Mutating an antibody Fv against a Telluribacter response regulator

The target is a response regulator from Telluribacter, possibly a single domain of it: MIKNCLLIDDDIEDNFLFASALQEVAPSMVLDIEDSSVRALKRLQQDHQYCPELIFLDLNMPVLDGKECLVELRKIERFKKVPIIIYSTSSYKKDIVETEQLGSSGYIIKPSGYKEIVAKLREALYSFSGTDTKNTMDAGSI

The starting Fv, with heavy (H:) and light (L:) chains each numbered sequentially: VH: DVQLQESGPSLVKPSQTLSLTCSVTGDKVTKRIWSWIRKFPGNRLEYMGFVLSDGSTRYNPSLKSRISITRDTSKNQYYLDLNSVTTEDTATYYCANNSLAYWGQGTLVTVSA VL: DIVLTQSPATLSVTPGNSVSLSCRASQSSTNQFHWYQQKSHESPRLLIKYVTTLQSGIPSRFSGSGSGTDFTLSINSVETEDFGMYFCQQHDPILLTFGGGTKLEIK

Co-folded model of the target and the binder:
């Protein structure tokens, strides 16, 4: 059972909604939020004791965008198999395909409604909870 | 370029309902979390509550029995109703989004007999 | 519920000097902790997000630090435009809360 996850996203409102929805879905889950992909990557590269079991990653971030961050995360040996789910407002097919090729484990288009966010997080946690299967969520449930 | 503007009465009598409107331009009221915040004399801020994109609401527990936040998507507006006001509810009322990046200019509401 | 306690309530400073403003949370929380400035007759504006991240357009003389329950906003070499109210704020997943504010005024 996944006990902790990391959200890498610089948007305050999106992070509030994510945290609220996650608390509803999995109230015992430890959530860390990093609002900078550069800081997140530095922490993950340098703190070998920090092992998030699931990562949600936004695409649009300053300095180091989400695709660049994804590439760097997959270079880290202990994160080669950790699920990394893209969580982005982008519904552009190129982004979905490219992030899958870069090693994402799934792609969630940020819903506009709170109940939909809850549903997407519940689905994601079920798909990756306590299994060794390579579950890939359908790209953006449009 | 999101803009928010409060409107409503500047004077309300005790025991009445305080009703305010926030008009939103530059974004749809259905696309963000929209909030009400008030600033008391003495500069203390209080977060009152918000309406989510799906229309559900969450309120400050200290106000829960008295507060209602609603919206009208056709007018692109959201509303505050605060029931049973007292002089303790005298404040400047702001509408804002949840990240507090966009604020209205504020409207002073005085509760006085 | 998380209560945020700011101190001091008023801080008098001569321009050019440095100051630190304190905010203490009643319980440990996530890093969804932010600082806002409100000048007279203006709406609040975001200065520091997530404890340490300087918001775009905010001068580098502002900085944030802290963890757990104790947080600090620092202003190195205060300028005359810095006078006003400063609020800490927590994005609790249930509800946002503000500290009581610190008034920064000219000495």
């Amino acid at each position: 059972m996944i006990k902790n996850c990391l959200l890498i996203d610089d948007d305050i409102e999106d992070n509030f909604l994510f945290a609220s929805a996650l608390q509803e879905v999995a109230p015992s889950m430890v959530l860390d939020i990093e609002d900078s992909s550069v800081r997140a990557l530095k922490r993950l590269q340098q703190d070998h004791q920090y092992c998030p079991e699931l990562i949600f990653l936004d695409l649009n971030m300053p300095v180091l965008d989400g695709k660049e961050c994804l590439v760097e995360l997959r270079k880290i040996e202990r994160f080669k198999k950790v699920p990394i789910i893209i969580y982005s407002t982008s519904s552009y097919k190129k982004d979905i395909v490219e992030t899958e090729q870069l090693g994402s484990s799934g792609y969630i288009i940020k819903p506009s409604g709170y109940k939909e966010i809850v549903a997407k997080l519940r689905e994601a946690l079920y798909s990756f909870s306590g299994t060794d299967t390579k579950n890939t969520m359908d790209a953006g449930s449009i | 370029d999101v803009q928010l503007q409060e409107s409503g009465p500047s004077l309300v009598k005790p025991s009445q309902t305080l009703s305010l409107t926030c008009s939103v331009t530059g974004d749809k009221v259905t696309k963000r979390i929209w909030s009400w915040i008030r600033k008391f004399p003495g500069n203390r801020l209080e977060y009152m509550g918000f309406v989510l994109s799906d229309g559900s609401t969450r309120y400050n527990p200290s106000l829960k029995s008295r507060i209602s936040i609603t919206r009208d998507t056709s007018k692109n507006q959201y509303y505050l109703d605060l029931n049973s006001v007292t002089t303790e509810d005298t404040a400047t009322y702001y509408c804002a989004n949840n990240s507090l990046a966009y604020w209205g200019q504020g409207t002073l509401v005085t509760v006085s007999a | 519920d998380i209560v945020l306690t700011q101190s001091p309530a008023t801080l008098s400073v001569t321009p050019g000097n440095s100051v630190s403003l304190s905010c203490r949370a009643s319980q440990s929380s996530t890093n969804q902790f932010h600082w806002y400035q409100q000048k007279s007759h203006e709406s609040p504006r975001l200065l520091i997000k997530y404890v340490t991240t300087l918001q775009s357009g905010i001068p580098s003389r502002f900085s944030g630090s802290g963890s757990g329950t104790d947080f600090t906003l620092s202003i190195n070499s205060v300028e005359t435009e810095d006078f006003g109210m400063y609020f800490c704020q927590q994005h609790d997943p249930i509800l946002l809360t503000f500290g009581g504010g610190t008034k920064l005024e000219i000495k």

Every structure here, and every verdict on whether binding rises, falls or holds, is computed rather than measured.

1. If we swap in L:P93F, does the binder hold the target any differently? Not really; predicted binding is about the same. In CDR-L3, proline rests against target A19 and S20, whereas phenylalanine reaches Q23 and hydrogen-bonds to S20 through the backbone. Contacts gained and lost elsewhere may cancel out. The starting design remains the parent sequence.

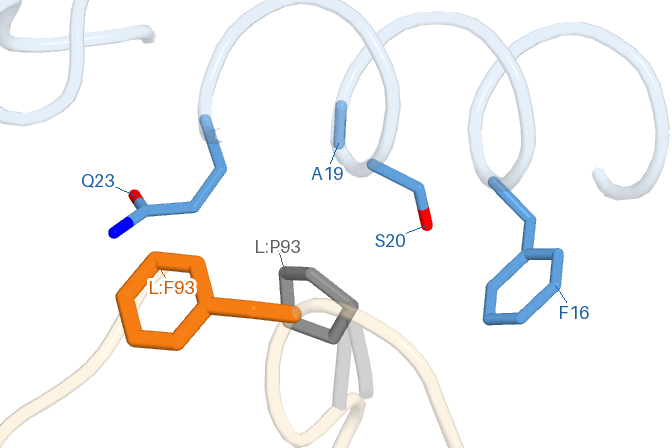
L:P93F beside target F16, A19, S20 and Q23, with the old side chain gray, the new one orange and target residues blue. Here and below, any dashes link polar atoms that lie close in one sampled model; some don't hold up in repeat predictions, and the text doesn't count them.

2. Is the L:Y50Q mutant a tighter or a looser binder than the parent sequence? Looser, by prediction. This CDR-L2 tyrosine lies against target I12, I33 and D35 and hydrogen-bonds to N15. Glutamine keeps only the D35 contact, suggesting that the ring is needed to cover the isoleucines.

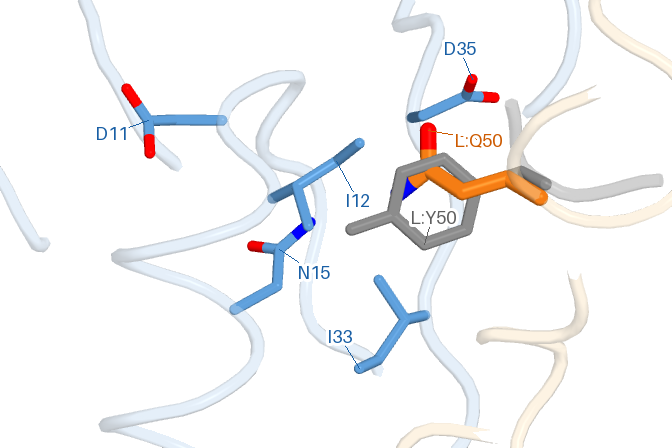
L:Y50Q with target I12, N15, I33 and D35.

3. Does H:L52D+L:T52V help or hurt? Neither, in the model. The CDR-H2 aspartate keeps leucine's contact with target Y114 and adds a hydrogen bond to its backbone, while the CDR-L2 valine settles against target R39. Backbone bonds to target E13 and D10 vanish, perhaps offsetting those gains, and the parent sequence stands.

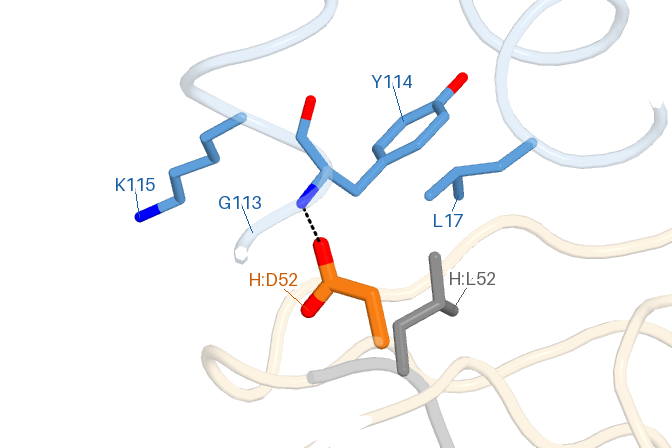
H:L52D with target L17, G113, Y114 and K115.

4. What does H:S99G+L:Y50T do to target engagement? It probably weakens it. In CDR-H3, glycine trades serine's contact with target I12 for a backbone bond to E13. Threonine bonds to target D35 but abandons I12, N15 and I33. Losing the tyrosine is a plausible cause, though glycine may contribute.

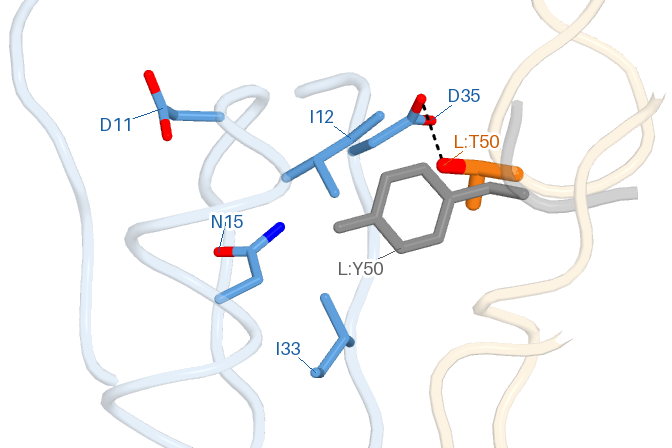
L:Y50T with target I12, N15, I33 and D35.

5. Would L:Q32R+L:K49R make a stronger or a weaker candidate? Far weaker, the prediction says. Originally the CDR-L1 glutamine touches target I33, while the framework lysine touches I12 and bonds to the D10 backbone. The mutant cannot be placed reliably, so we cannot tell which arginine is at fault.

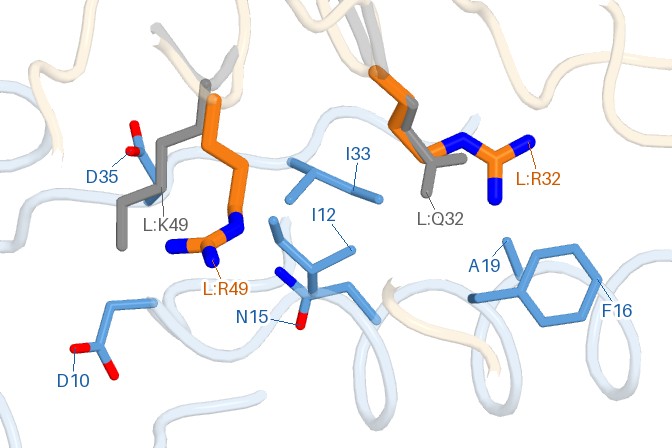
L:Q32R+L:K49R overlaid on the parent sequence's pose, near target D10, I12, I33 and D35.

6. Does L:Y50R tend to improve or spoil binding? It is predicted to spoil it badly. Arginine might seem a natural partner for target D35, yet no dependable complex emerges. A flexible, charged side chain presumably cannot replace a ring lying across target I12 and I33.

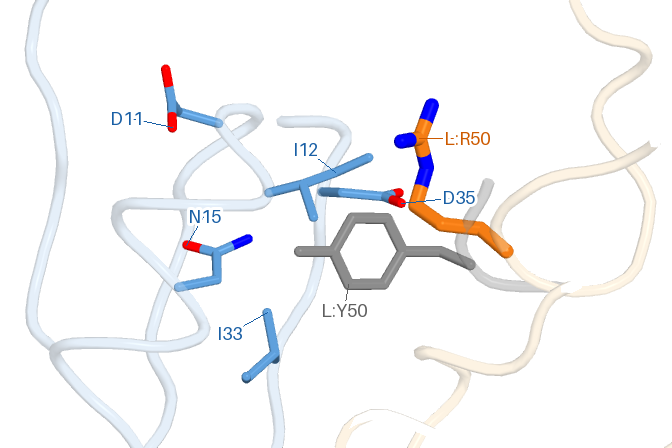
L:Y50R with target I12, N15, I33 and D35.

7. With H:I33K+L:Y50N, does the binder's grip change? Yes, it is expected to lose much of its hold, and its placement is uncertain. The CDR-H1 isoleucine had nestled against target E13, F16 and L17, so lysine brings charge to a largely greasy spot. Asparagine also removes the tyrosine ring, and either mutation could be responsible.

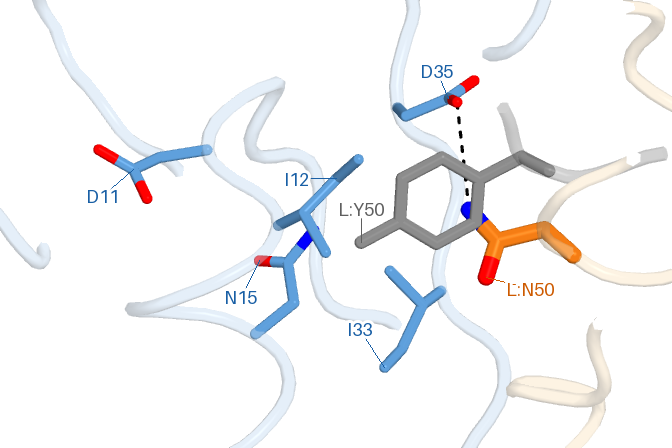
L:Y50N with target I12, N15, I33 and D35.

8. Does L:T30S bind more tightly or more loosely than the parent sequence? More tightly, as computed. The CDR-L1 threonine only grazes target L31, and serine makes no lasting contact, so the contacts do not explain the gain. This mutant becomes the parent sequence.

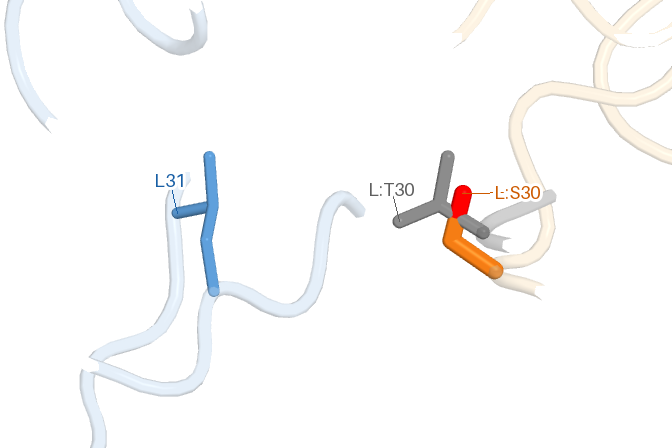
L:T30S beside target L31.

9. Does L:P93R help or hurt? It hurts predicted binding severely. Proline here sits against target F16, A19 and S20; arginine merely brushes F16 and Q23, and neighboring L:I94 loses Q23. Since phenylalanine was tolerated, charge or flexibility seems a likelier problem than bulk.

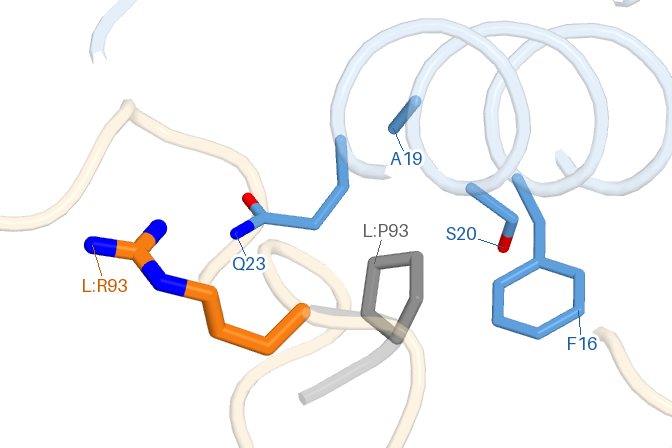
L:P93R with target F16, A19, S20 and Q23.

10. What follows from H:L52S+L:T53S? Probably stronger engagement. H:S52 still touches target Y114, and L:S53 in CDR-L2 keeps the hydrogen bond to target D35, though not to R39. Meanwhile H:F50, H:S56 and H:R58 gain contacts with target Y114, K115 and S20, respectively. Those also appeared with H:L52D+L:T52V without benefit, so they are not the whole explanation. Both mutations enter the parent sequence.

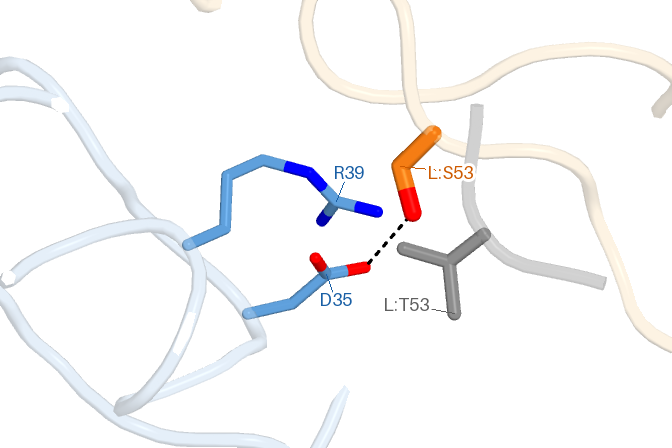
L:T53S with target D35 and R39.

11. Is H:S99R+L:Q32N a stronger or a weaker candidate? Much weaker, the model suggests. Arginine lies against target I12 and F16 but gives up serine's hydrogen bond to E13, and H:N97 and H:N98 lose theirs too. The shorter asparagine forfeits glutamine's bond to the target L31 backbone and scarcely reaches I33. A new salt bridge from H:R32 to target E13 apparently cannot compensate.

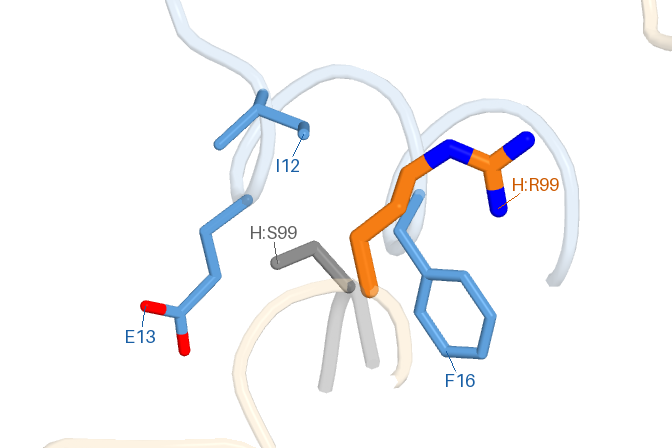
H:S99R with target I12, E13 and F16.

12. Would H:S52N+H:S53R improve binding or spoil it? Spoil it, by prediction. Arginine exchanges serine's bond to the target S112 backbone for salt bridges with E13 and D14, while asparagine hardly touches Y114. The binder shifts, and H:D54 loses its bonds to the backbone of target Y114 and K115. The new charge pairs seem to cost CDR-H2 its seating.

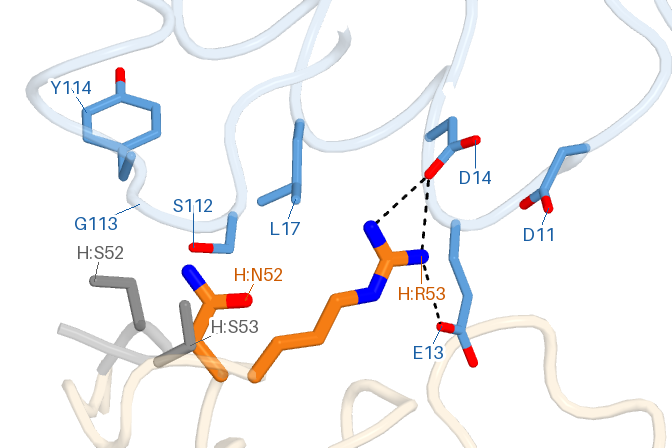
H:S52N+H:S53R with target E13, D14, S112 and Y114.

13. If we introduce L:Q32Y+L:D92S, does the binder hold on any differently? Yes, it is predicted to hold on better. Tyrosine gives up the bond to target L31 but spans A19 and I33, a nonpolar patch suited to a ring. In CDR-L3, serine keeps aspartate's backbone bond to target Q23 while removing a negative charge near an acidic surface. Either could help, and both join the parent sequence.

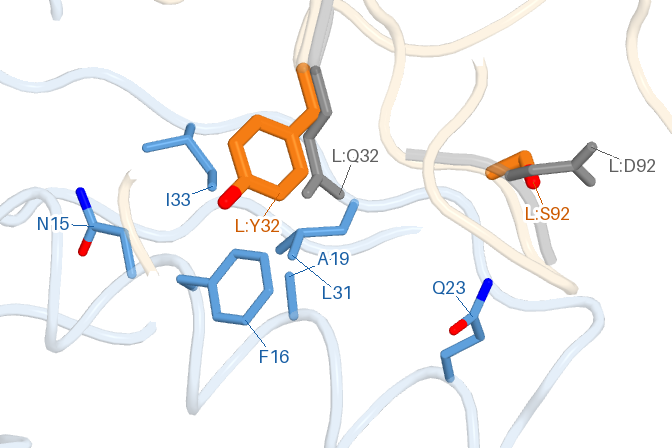
L:Q32Y+L:D92S with target A19, Q23, L31 and I33.

14. Against this parent sequence, is L:P93F tighter or looser? Tighter, in the model. Proline by now only skims target Q23 and P27, so there is little to lose. Phenylalanine bonds to Q23 through its backbone as L:S92 lets go, and H:N98 and H:S99 regain hydrogen bonds to target E13. The benefit may be indirect, and it evidently depends on the surrounding sequence. The mutation is carried forward.

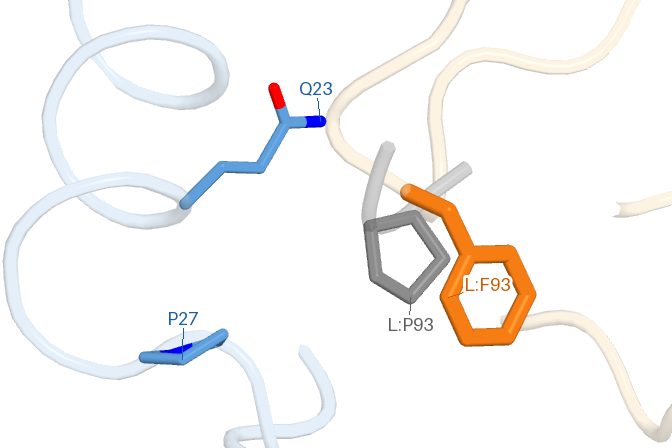
L:P93F with target Q23 and P27.

15. Does H:D54G+L:N31H help or hurt? It hurts greatly, by computation, leaving no trustworthy arrangement on the target. The aspartate had bonded to the backbone of target Y114 and K115, and the CDR-L1 asparagine to target D32 and the I33 backbone. Both ends of the interface are altered at once, so the blame cannot be divided.

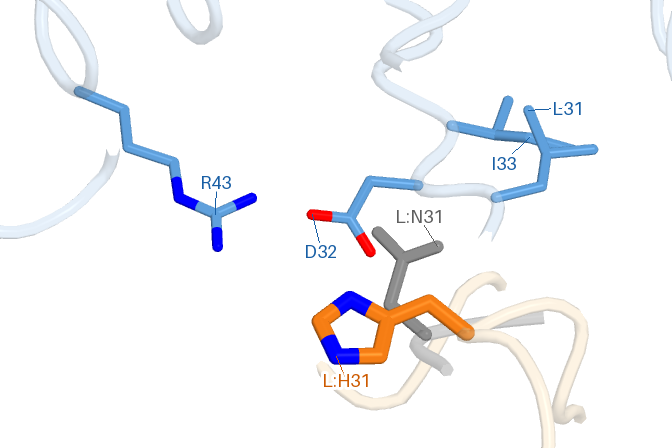
L:N31H with target L31, D32, I33 and R43.

16. What is the consequence of L:N31F alone? Probably far weaker engagement. Phenylalanine makes no steady contact where asparagine engaged target D32 and I33, and even distant H:S52 and H:D54 lose their packing against target Y114. This target strand appears to need a small hydrogen-bonding partner.

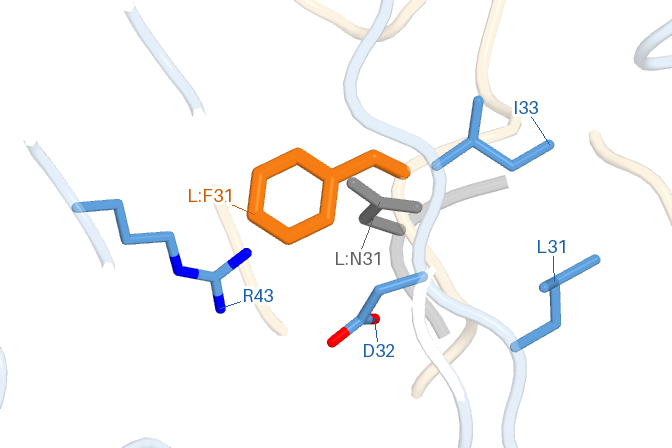
L:N31F with target L31, D32, I33 and R43.

17. Would H:N98F+L:Y32F be a stronger or a weaker candidate? Far weaker, it is predicted. H:F98 touches target F16, L17 and S20 but sacrifices asparagine's hydrogen bonds to E13, and CDR-H2 loses packing on Y114. L:F32 keeps tyrosine's contacts with target F16, A19 and I33 and adds N15. That makes the heavy-chain mutation the likelier cause, though neither is tested alone.

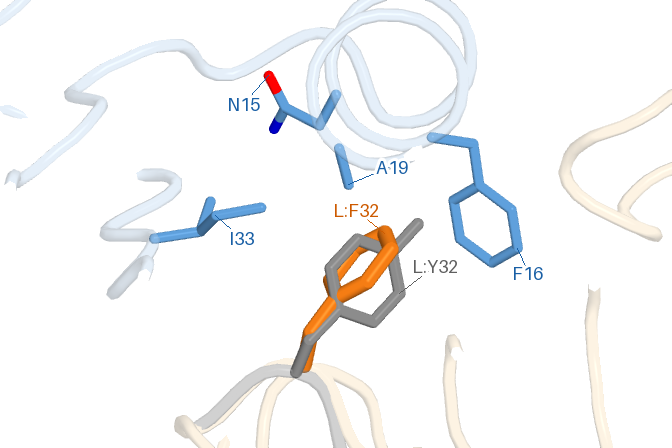
L:Y32F with target N15, F16, A19 and I33.

The best design comes from mutant 14 and is predicted to bind far better than the start, with a confidently modelled interface. It carries H:L52S+L:T30S+L:Q32Y+L:T53S+L:D92S+L:P93F: VH: DVQLQESGPSLVKPSQTLSLTCSVTGDKVTKRIWSWIRKFPGNRLEYMGFVSSDGSTRYNPSLKSRISITRDTSKNQYYLDLNSVTTEDTATYYCANNSLAYWGQGTLVTVSA VL: DIVLTQSPATLSVTPGNSVSLSCRASQSSSNYFHWYQQKSHESPRLLIKYVTSLQSGIPSRFSGSGSGTDFTLSINSVETEDFGMYFCQQHSFILLTFGGGTKLEIK

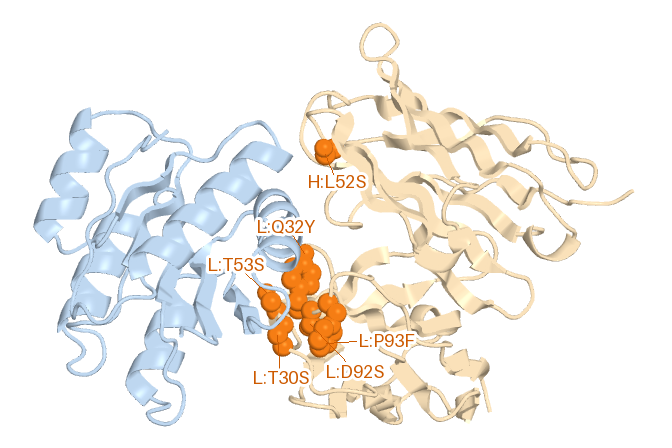
The whole final complex, with the target pale blue, the binder pale orange and side chains that differ from the start as orange spheres.

What, then, does this target want? The predictions favor nonpolar cover for its I12, F16, L17, A19 and I33, supplied by tyrosines at L:50 and L:32, isoleucine at H:33 and leucine at L:96. Around that cover they favor compact hydrogen-bonding side chains: H:N97, H:N98 and H:S99 for target E13, L:N31 for the strand at D32 and I33, and H:S53 and H:D54 for the backbone from S112 to K115. Serines suit H:52, L:30, L:53 and L:92, although only L:30 is tested alone, and phenylalanine helps at L:93 once the other mutations are present.

The predictions discourage replacing L:Y50, putting a ring at L:31, or trading the hydrogen bonds to target E13 for bulk. They also discourage adding positive charge simply because the surface is acidic. The existing H:R32, H:R58 and L:K49 pair with target D14, E24 and D35, respectively, but every mutant that introduces an arginine or lysine fares worse.